The target was a 2Fe-2S ferredoxin-type domain-containing protein from Alphaproteobacteria.

Target sequence: MSTIHLTFVDAAGGHHVISGVSPGRTLMEAGRENGISGILVDCGGACACATCHVHVEPEWLAELGGPNDLESSMLDLEEALQDNSRLSCQVPLTEAMDGLIVWVPRR

Starting antibody Fv, numbered sequentially along each chain: VH: QVQLVQSGAEVKKPGASVKVSCKAFGYTSLKYPVHWVRQAPGQGLEWVGWIFLKNGETNYAQKFQGRVTMTRDTSISTAYMELSRLRSDDTAVYYCARNLDEPSYFEIWGQGTMVTVSS VL: DIQMTQSPSSVSASVGDRVTIACRASESIYTALNWYQQRPGKAPQLLIYAASTLYSGVPSRFSGSGSGTDFTLTINSLQPEDFATYYCQQVFNDHRTFGGGTKLEIK

Backbone model:
């Protein structure tokens, strides 16, 4: 199974490219394990908090699809909520996501 | 509608300091930085640095380290840029700029502040 | 810092002409490249972001292309209002470096 690369863009606009990511892990796991500032995991990825909130680069929205009802309910509590918001713990990575770009809002 | 309004033109002597303000009107997010960009007469755009209004965190271009200080007053939605030990080649229009949603481009610019050092 | 090199420094052209402006980054910035237009005495205005995406309200005669280190802005069928200075800007890191600019003048 081929590895993919991901880009996390921080609130200051810095791009952090992570390579060698195995599909099947979540976007949150990739970010946290690679030291991406602003990816918090207060609830351990159980979708019981919104601390892993990211904004998906618009060209990637169709690939990721939208949040389900549970994720949407948690996101609705966020000040930084946008139409492209996702919880990164709810995004399992696939080979089709090679080159995925997400933005990390500052809390 | 968001608008950035800057302080008026300044004339300074070499060795002095100047402090330029940039006030936001309308919606403003404290979660994205305000950037400063300058342009010497007849020259190109030069990035100076950024400041986050919420916590005051800054990052400066290497050229300006030690001479520039950026501050803010969140109660009046205002960012400041102070440049010290001015020299004639600091003569420029100084712009503040920011994004509204994502930090990928400068959608909103102030009108610019002309700073003239010596004549 | 990432250095941005823009060419040519000036171009003389006529209404109706097609103009191409080049921008090169000192290292890969992927597609994190913007183009701005600046008229005399005015602040810059955004034309293109993410190398090729037109900003809202920008006429379709403007187009951008490229990735990695080499980028191009193309203006098809120049109009009188297009005579201005054009800047590329890298947004890969938070230091927002600009190219030196290309002044487009009427022939």
């Amino acid at each position: 199974m081929s590895t993919i690369h991901l880009t996390f863009v921080d609130a200051a606009g810095g791009h952090h490219v992570i390579s060698g990511v195995s599909p099947g892990r979540t976007l949150m796991e990739a970010g946290r394990e690679n030291g991406i500032s602003g990816i918090l995991v207060d609830c351990g990825g159980a979708c019981a908090c919104a601390t892993c909130h990211v904004h998906v680069e618009p060209e990637w929205l169709a690939e990721l699809g939208g949040p389900n009802d549970l994720e949407s309910s948690m996101l609705d509590l966020e000040e930084a909520l946008q139409d492209n918001s996702r919880l990164s713990c709810q995004v399992p990575l696939t080979e089709a996501m090679d080159g995925l770009i997400v933005w990390v809002p500052r809390r | 509608q968001v608008q950035l309004v800057q302080s008026g033109a300044e004339v300074k002597k070499p060795g002095a300091s100047v402090k330029v303000s940039c006030k936001a009107f309308g919606y403003t997010s404290l979660k994205y930085p305000v950037h400063w960009v300058r342009q010497a007469p007849g020259q190109g755009l030069e990035w100076v640095g950024w400041i986050f209004l919420k916590n005051g965190e800054t990052n400066y271009a290497q050229k300006f380290q030690g001479r520039v200080t950026m501050t803010r007053d969140t109660s009046i939605s205002t960012a400041y840029m102070e440049l010290s030990r001015l020299r004639s080649d600091d003569t420029a229009v100084y712009y503040c700029a920011r994004n509204l949603d994502e930090p990928s481009y400068f959608e909103i610019w102030g009108q610019g502040t002309m700073v003239t050092v010596s004549s | 810092d990432i250095q941005m090199t823009q060419s040519p420094s000036s171009v003389s052209a006529s209404v109706g002409d097609r103009v191409t402006i080049a921008c090169r980054a000192s290292e890969s910035i992927y597609t994190a490249l913007n183009w701005y237009q600046q008229r005399p005495g005015k602040a810059p205005q955004l034309l293109i972001y993410a190398a090729s995406t037109l900003y809202s309200g920008v006429p379709s005669r403007f187009s951008g292309s490229g990735s990695g280190t080499d980028f191009t802005l193309t203006i098809n069928s120049l109009q009188p209002e297009d005579f201005a200075t054009y800047y590329c800007q890298q947004v890969f890191n938070d230091h927002r470096t600009f190219g030196g600019g290309t002044k487009l003048e009427i022939k």

Nothing was measured experimentally; all structures and effects on binding were computed predictions.

## Heavy-chain F52S

Heavy-chain F52, in CDR-H2, rested against target A11, A12 and R106. The F52S mutant's predicted grip on the target was far looser than that of the starting design. Its position on the target could not be modelled reliably, but serine presumably left empty much of the space the ring had filled.

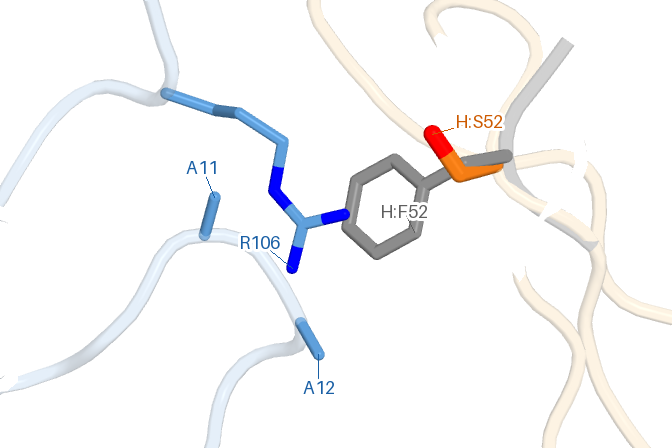
Heavy-chain F52S laid onto the earlier design's pose, with the old side chain gray, the new one orange, and target A11, A12 and R106 blue. The close-ups each come from a single predicted structure, whose polar contacts are dashed; the text follows the consensus of the predictions, so the two can differ.

## Heavy-chain K54D and light-chain T53K

Heavy-chain K54, in CDR-H2, hydrogen-bonded to the backbone of target R107, while light-chain T53, in CDR-L2, made no lasting contact. With K54D and T53K, the binder was predicted to bind far more tightly, and both mutations were carried forward. Heavy-chain D54 formed a salt bridge with target R106, which also gained a hydrogen bond from heavy-chain N55, and light-chain K53 paired with target E57 and E59. Better charge complementarity was the likely reason, although this mutant could not apportion the credit.

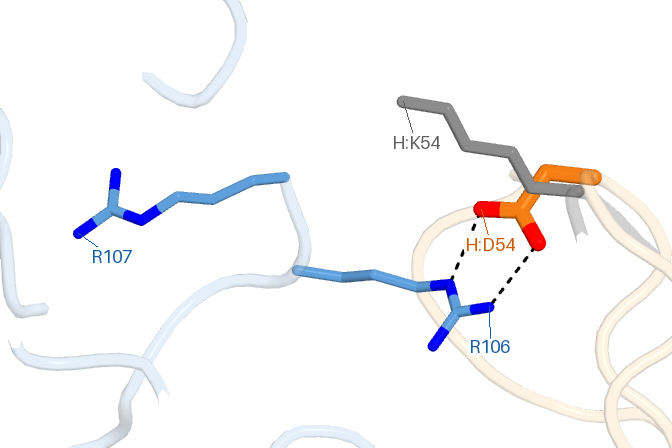
Heavy-chain K54D beside target R106 and R107.

## Heavy-chain Y32S and light-chain F92A

Heavy-chain Y32, in CDR-H1, grazed target A11 and Q82. Light-chain F92, in CDR-L3, lay against target H15 and V17 and hydrogen-bonded to H15 through its backbone. Relative to the best design so far, Y32S with F92A lowered the predicted affinity. Light-chain A92 only brushed H15, and light-chain V91 lost its bond to that histidine, although heavy-chain S104 gained one. Losing aromatic cover over the target strand plausibly hurt, but neither mutation was tested alone.

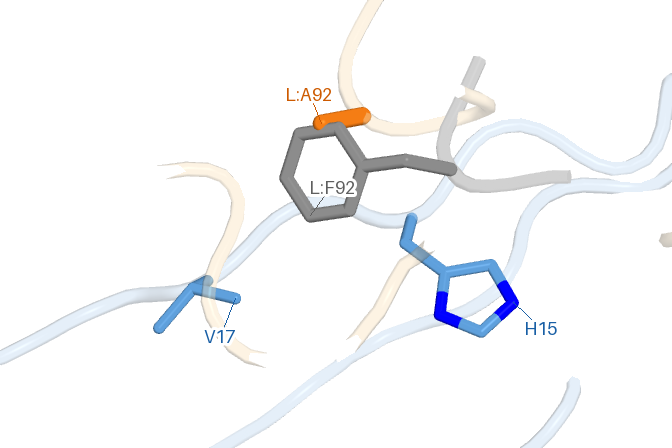
Light-chain F92A beside target H15 and V17.

## Heavy-chain E102Y

In CDR-H3, heavy-chain E102 hydrogen-bonded to target H55 and leaned on target W103. The E102Y mutant's modelled grip was no tighter or looser than before, and the mutation was not kept. Tyrosine still met W103 but lost the hydrogen bond. New packing elsewhere, against target V9 and A11, may have compensated.

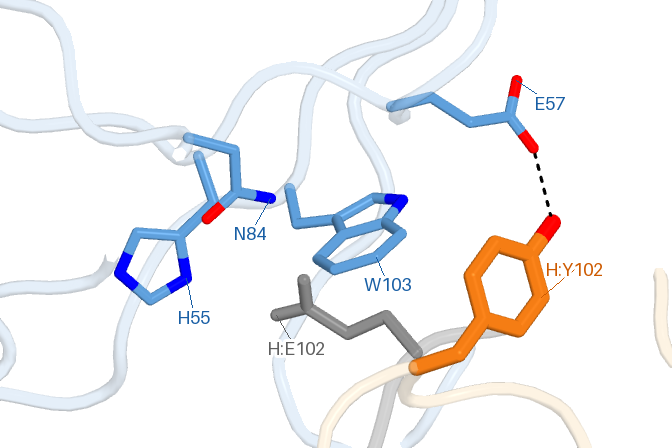
Heavy-chain E102Y with target H55, E57, N84 and W103.

## Heavy-chain P103S

Heavy-chain P103, also in CDR-H3, sat against target W103. With P103S, the binder was predicted to bind more tightly, and this became the best design so far. Serine only skimmed W103, heavy-chain S104 eased away from it, and light-chain R96 lost its bond to the backbone of target A12. These losses did not explain the gain; removing proline's backbone constraint may have let the loop settle more favorably.

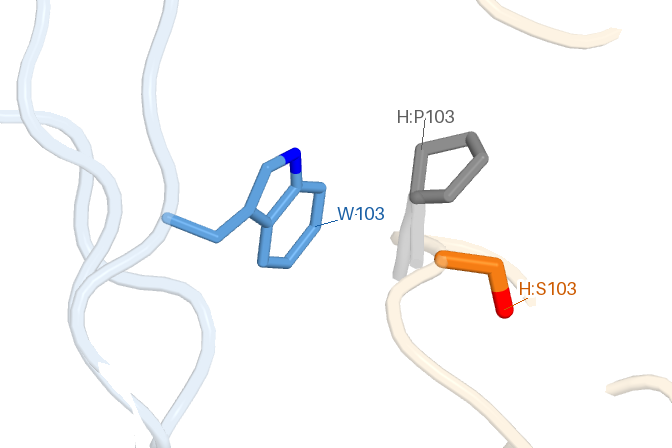
Heavy-chain P103S beside target W103.

## Heavy-chain S104M

Heavy-chain S104, in CDR-H3, now made only glancing contact with target H15 and W103. Relative to the best design so far, S104M lowered the computed affinity. Methionine packed against both residues, while light-chain R96 left target G13 for the backbone of A12. The longer side chain may have disturbed its surroundings by more than its packing was worth.

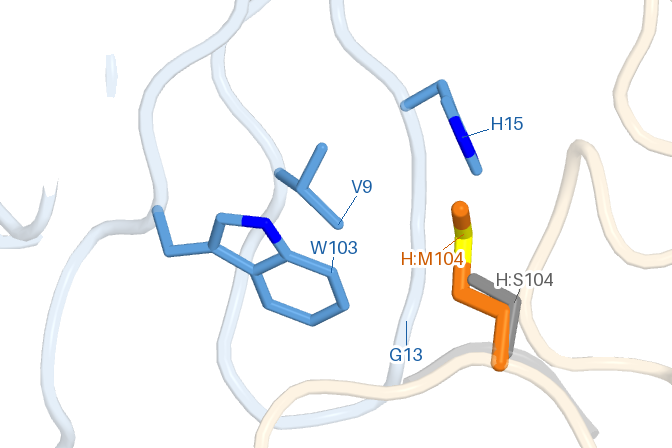
Heavy-chain S104M with target V9, G13, H15 and W103.

## Heavy-chain W50M

Heavy-chain W50, in CDR-H2, lay against target A12. The W50M mutant's predicted grip was looser than before. Methionine still reached A12, but heavy-chain K31 parted from target R106, and light-chain R96 again shifted from G13 to A12. A flexible side chain perhaps supported this target loop less well than the broad indole, without bringing enough in exchange.

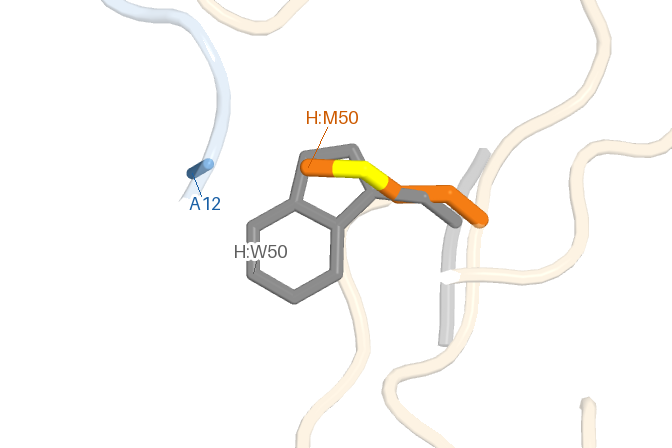
Heavy-chain W50M beside target A12.

## Heavy-chain S104K and light-chain V91G

Heavy-chain S104 lightly touched target H15 and W103, and light-chain V91, in CDR-L3, hydrogen-bonded to H15 through its backbone. With S104K and V91G, the binder was predicted to bind less tightly. Glycine preserved the backbone bond, but lysine found no stable partner, and light-chain R96 lost its bond to target G13. Either a poorly accommodated lysine or a more mobile CDR-L3 could have been responsible.

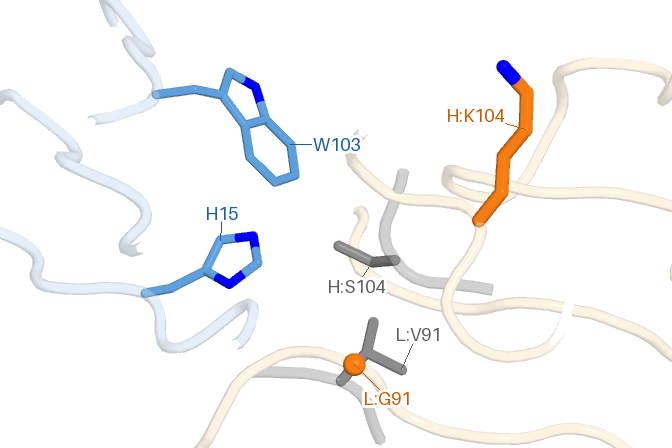
Light-chain V91G and heavy-chain S104K with target H15 and W103.

## Heavy-chain S103V and S104D

Heavy-chain S103 and S104 both grazed target W103, and S104 also brushed target H15. Relative to the best design so far, S103V with S104D neither raised nor lowered the predicted affinity, so both serines stayed. Valine remained marginal to the interface, whereas aspartate hydrogen-bonded to H15 and packed against W103. A short polar residue therefore seemed acceptable at heavy-chain position 104, though the two mutations might have offset each other.

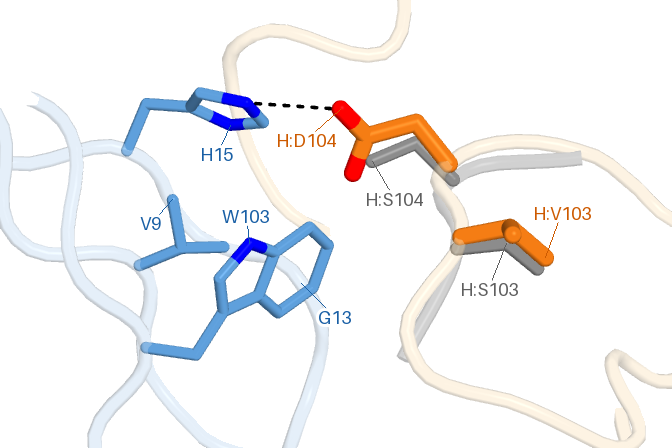
Heavy-chain S103V and S104D with target V9, G13, H15 and W103.

## Heavy-chain F52Q

The ring of heavy-chain F52 still spanned target A11, A12 and R106. The F52Q mutant's computed grip was far looser than before. Glutamine retained only the contact with R106, heavy-chain E57 lost its salt bridge to that arginine, and light-chain F92 loosened its hold on target H15. Together with F52S, this suggested that a polar side chain could not replace a hydrophobic ring against the two alanines.

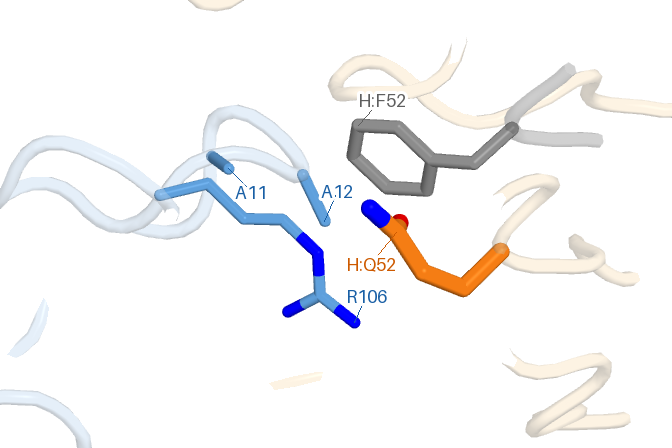
Heavy-chain F52Q with target A11, A12 and R106.

## Light-chain N93G

Light-chain N93, in CDR-L3, scarcely met target G13 and G14. With N93G, the binder was predicted to bind more tightly, and the mutation was carried forward. Glycine formed a backbone-to-backbone hydrogen bond with target H15, as earlier bonds from light-chain V91 and F92 gave way. Heavy-chain S104 also bonded to the G13 backbone, and heavy-chain P33 closed onto target A12. Glycine's conformational freedom probably allowed a better fit along the target strand.

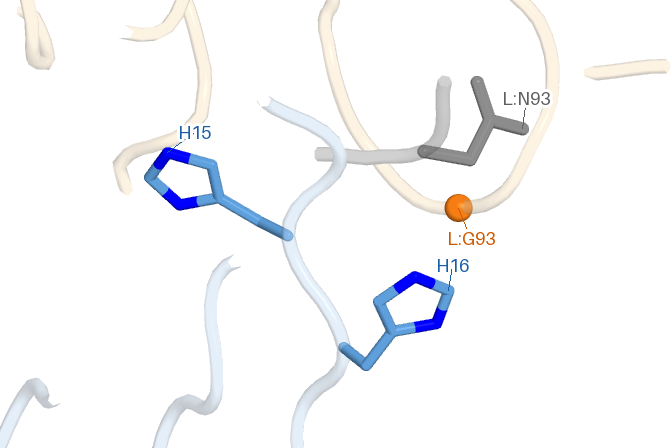
Light-chain N93G with target H15 and H16, the old binder laid onto the new pose.

## Heavy-chain Y32L

Heavy-chain Y32 made only faint contact with target A11. Relative to the best design so far, Y32L left the predicted affinity about the same and was not retained. Leucine touched A11 just as faintly, and contacts gained elsewhere with target R107 and H15 brought no evident benefit. The aromatic ring seemed dispensable here.

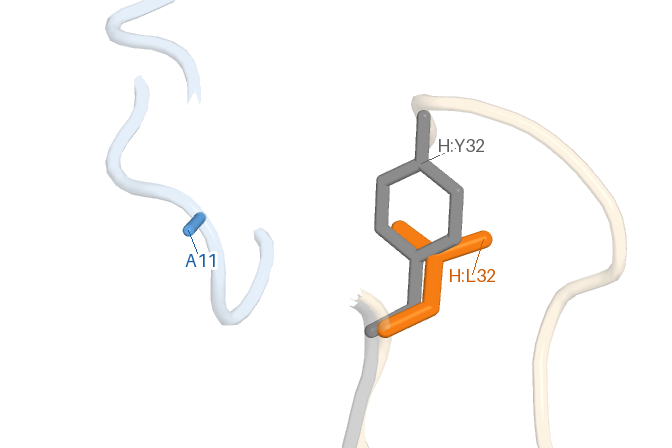
Heavy-chain Y32L beside target A11.

## Heavy-chain W50R

The indole of heavy-chain W50 rested on target A12. The W50R mutant's modelled grip was about as tight as before, and tryptophan stayed. Arginine made no persistent target contact, but heavy-chain Y32 and N99 engaged target A11, and heavy-chain K31 bonded to the backbone of target R106. These gains, absent with methionine, may have made up for the missing indole.

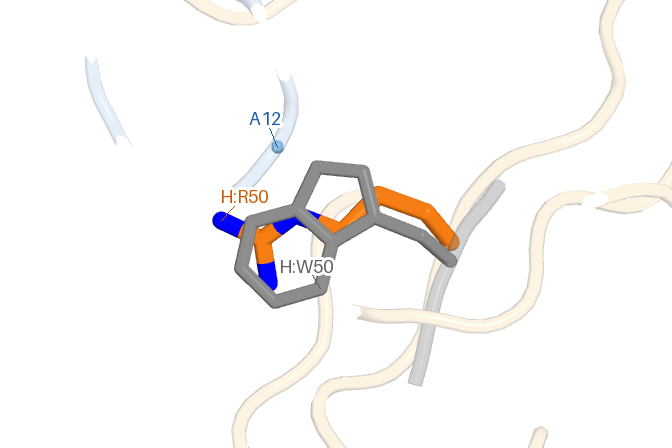
Heavy-chain W50R beside target A12.

## Heavy-chain E102P and light-chain R96L

Heavy-chain E102 lay against target H55 and W103, hydrogen-bonding to the former, while light-chain R96, in CDR-L3, bonded to the backbone of target A12. With E102P and R96L, the binder was predicted to bind less tightly. Proline kept only the W103 contact, and leucine had no steady partner. The lost hydrogen bonds or a stiffened CDR-H3 could account for the decline, which could not be assigned to either mutation.

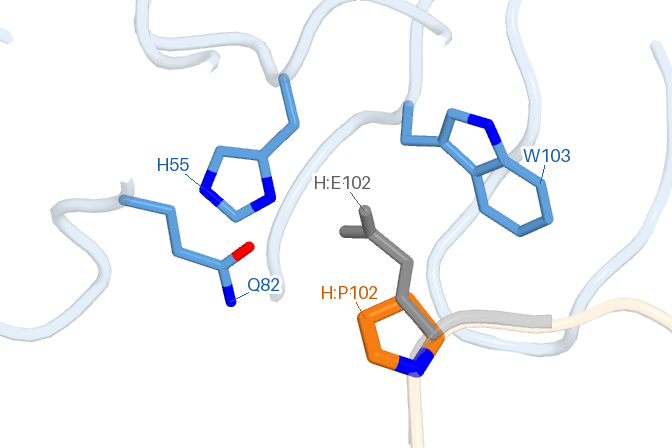
Heavy-chain E102P with target H55, Q82 and W103.

## Light-chain K53G

Light-chain K53 formed salt bridges with target E57 and E59. Relative to the best design so far, K53G neither raised nor lowered the computed affinity, and lysine was kept. Glycine lost both bridges, implying that they contributed little, as is common for solvent-exposed ion pairs. By inference, heavy-chain K54D had supplied most of the earlier joint gain.

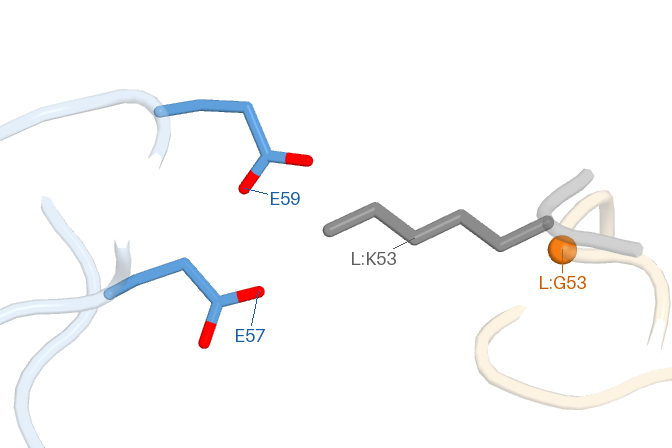
Light-chain K53G beside target E57 and E59.

## Light-chain D94T

Light-chain D94, in CDR-L3, sat near another negative charge, target D10. The D94T mutant's predicted grip was essentially unchanged, and the mutation was not adopted. Threonine removed the like-charge pairing and just reached target H16. Any repulsion had probably been weak or screened by solvent.

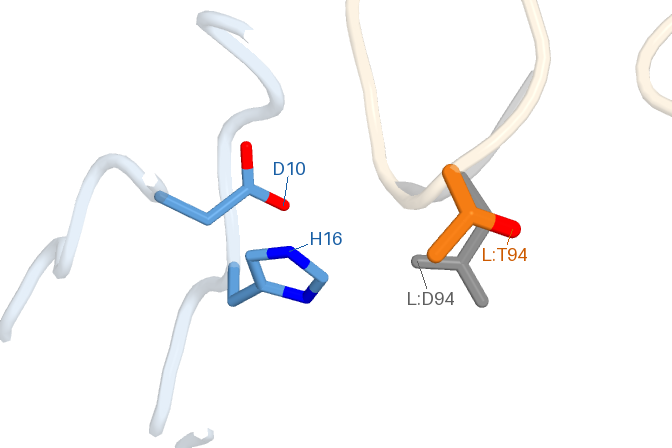
Light-chain D94T beside target D10 and H16.

## Heavy-chain P33W

Heavy-chain P33, in CDR-H1, fitted against target A12. With P33W, the binder was predicted to bind far less tightly. Tryptophan reached target A11, A12 and R106, but heavy-chain F52, W50 and K31 lost their respective contacts with those residues. The bulky ring apparently crowded out neighbors that already suited the site.

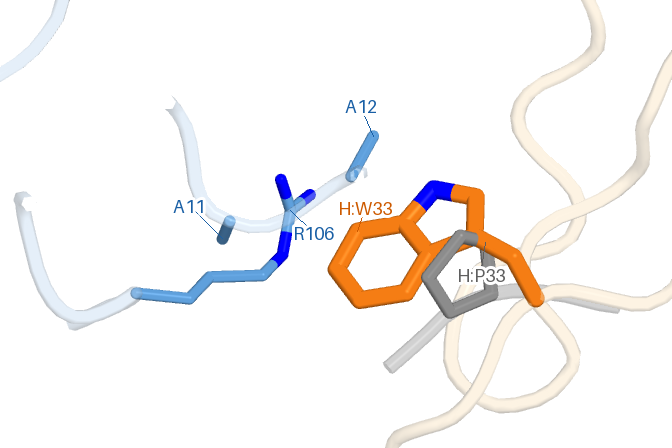
Heavy-chain P33W with target A11, A12 and R106.

## Light-chain G93D

Light-chain G93 shared a backbone hydrogen bond with target H15. Relative to the best design so far, G93D lowered the predicted affinity. Aspartate merely grazed target G13 and G14, the earlier bonds from light-chain V91 and F92 returned, and heavy-chain P33 and S104 withdrew from target A12 and G13. This resembled the asparagine arrangement, supporting the inference that the better fit depended on having no side chain here.

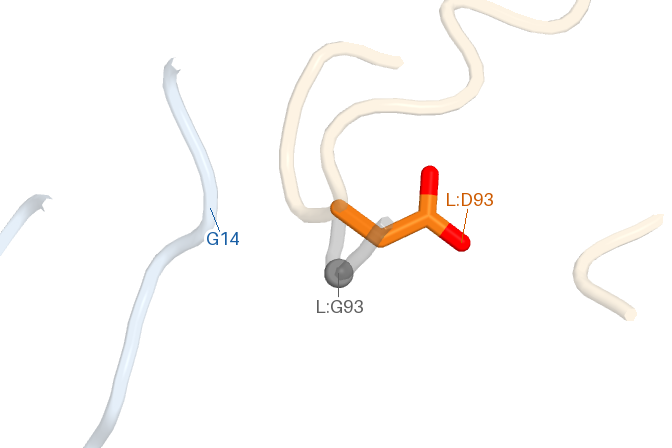
Light-chain G93D with target G14, the old binder laid onto the new pose.

## The resulting design and the target's preferences

The best design overall carried heavy-chain K54D and P103S with light-chain T53K and N93G, and was predicted to bind far more tightly than the starting design.

Final sequence: VH: QVQLVQSGAEVKKPGASVKVSCKAFGYTSLKYPVHWVRQAPGQGLEWVGWIFLDNGETNYAQKFQGRVTMTRDTSISTAYMELSRLRSDDTAVYYCARNLDESSYFEIWGQGTMVTVSS VL: DIQMTQSPSSVSASVGDRVTIACRASESIYTALNWYQQRPGKAPQLLIYAASKLYSGVPSRFSGSGSGTDFTLTINSLQPEDFATYYCQQVFGDHRTFGGGTKLEIK

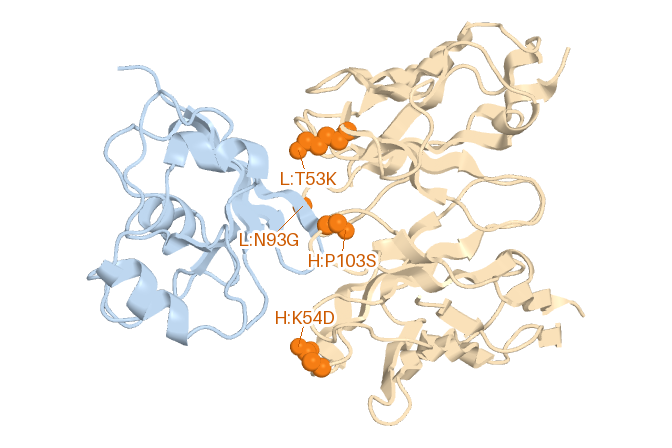
The whole final complex, with the target pale blue, the binder pale orange, and side chains that differ from the start as orange spheres.

The predictions favored a binder that cradled target A11 and A12 with an aromatic ring at heavy-chain position 52 and a compact proline at 33. Tryptophan suited heavy-chain position 50, where arginine was tolerated but methionine was costly. Target R106 was best met by acidic and polar partners, heavy-chain D54, N55 and E57.

Along the target strand from G13 to V17, the models preferred backbone pairing through light-chain G93 and, on the less certain evidence of paired mutations, light-chain F92 and R96 beside it. Near target H15 and W103, they favored serine over proline at heavy-chain position 103 and a short polar residue at 104. Charge at light-chain positions 53 and 94 mattered little. The changes to avoid, by these predictions, were a polar replacement for heavy-chain F52, bulk at heavy-chain positions 33 and 104, and asparagine or aspartate at light-chain position 93.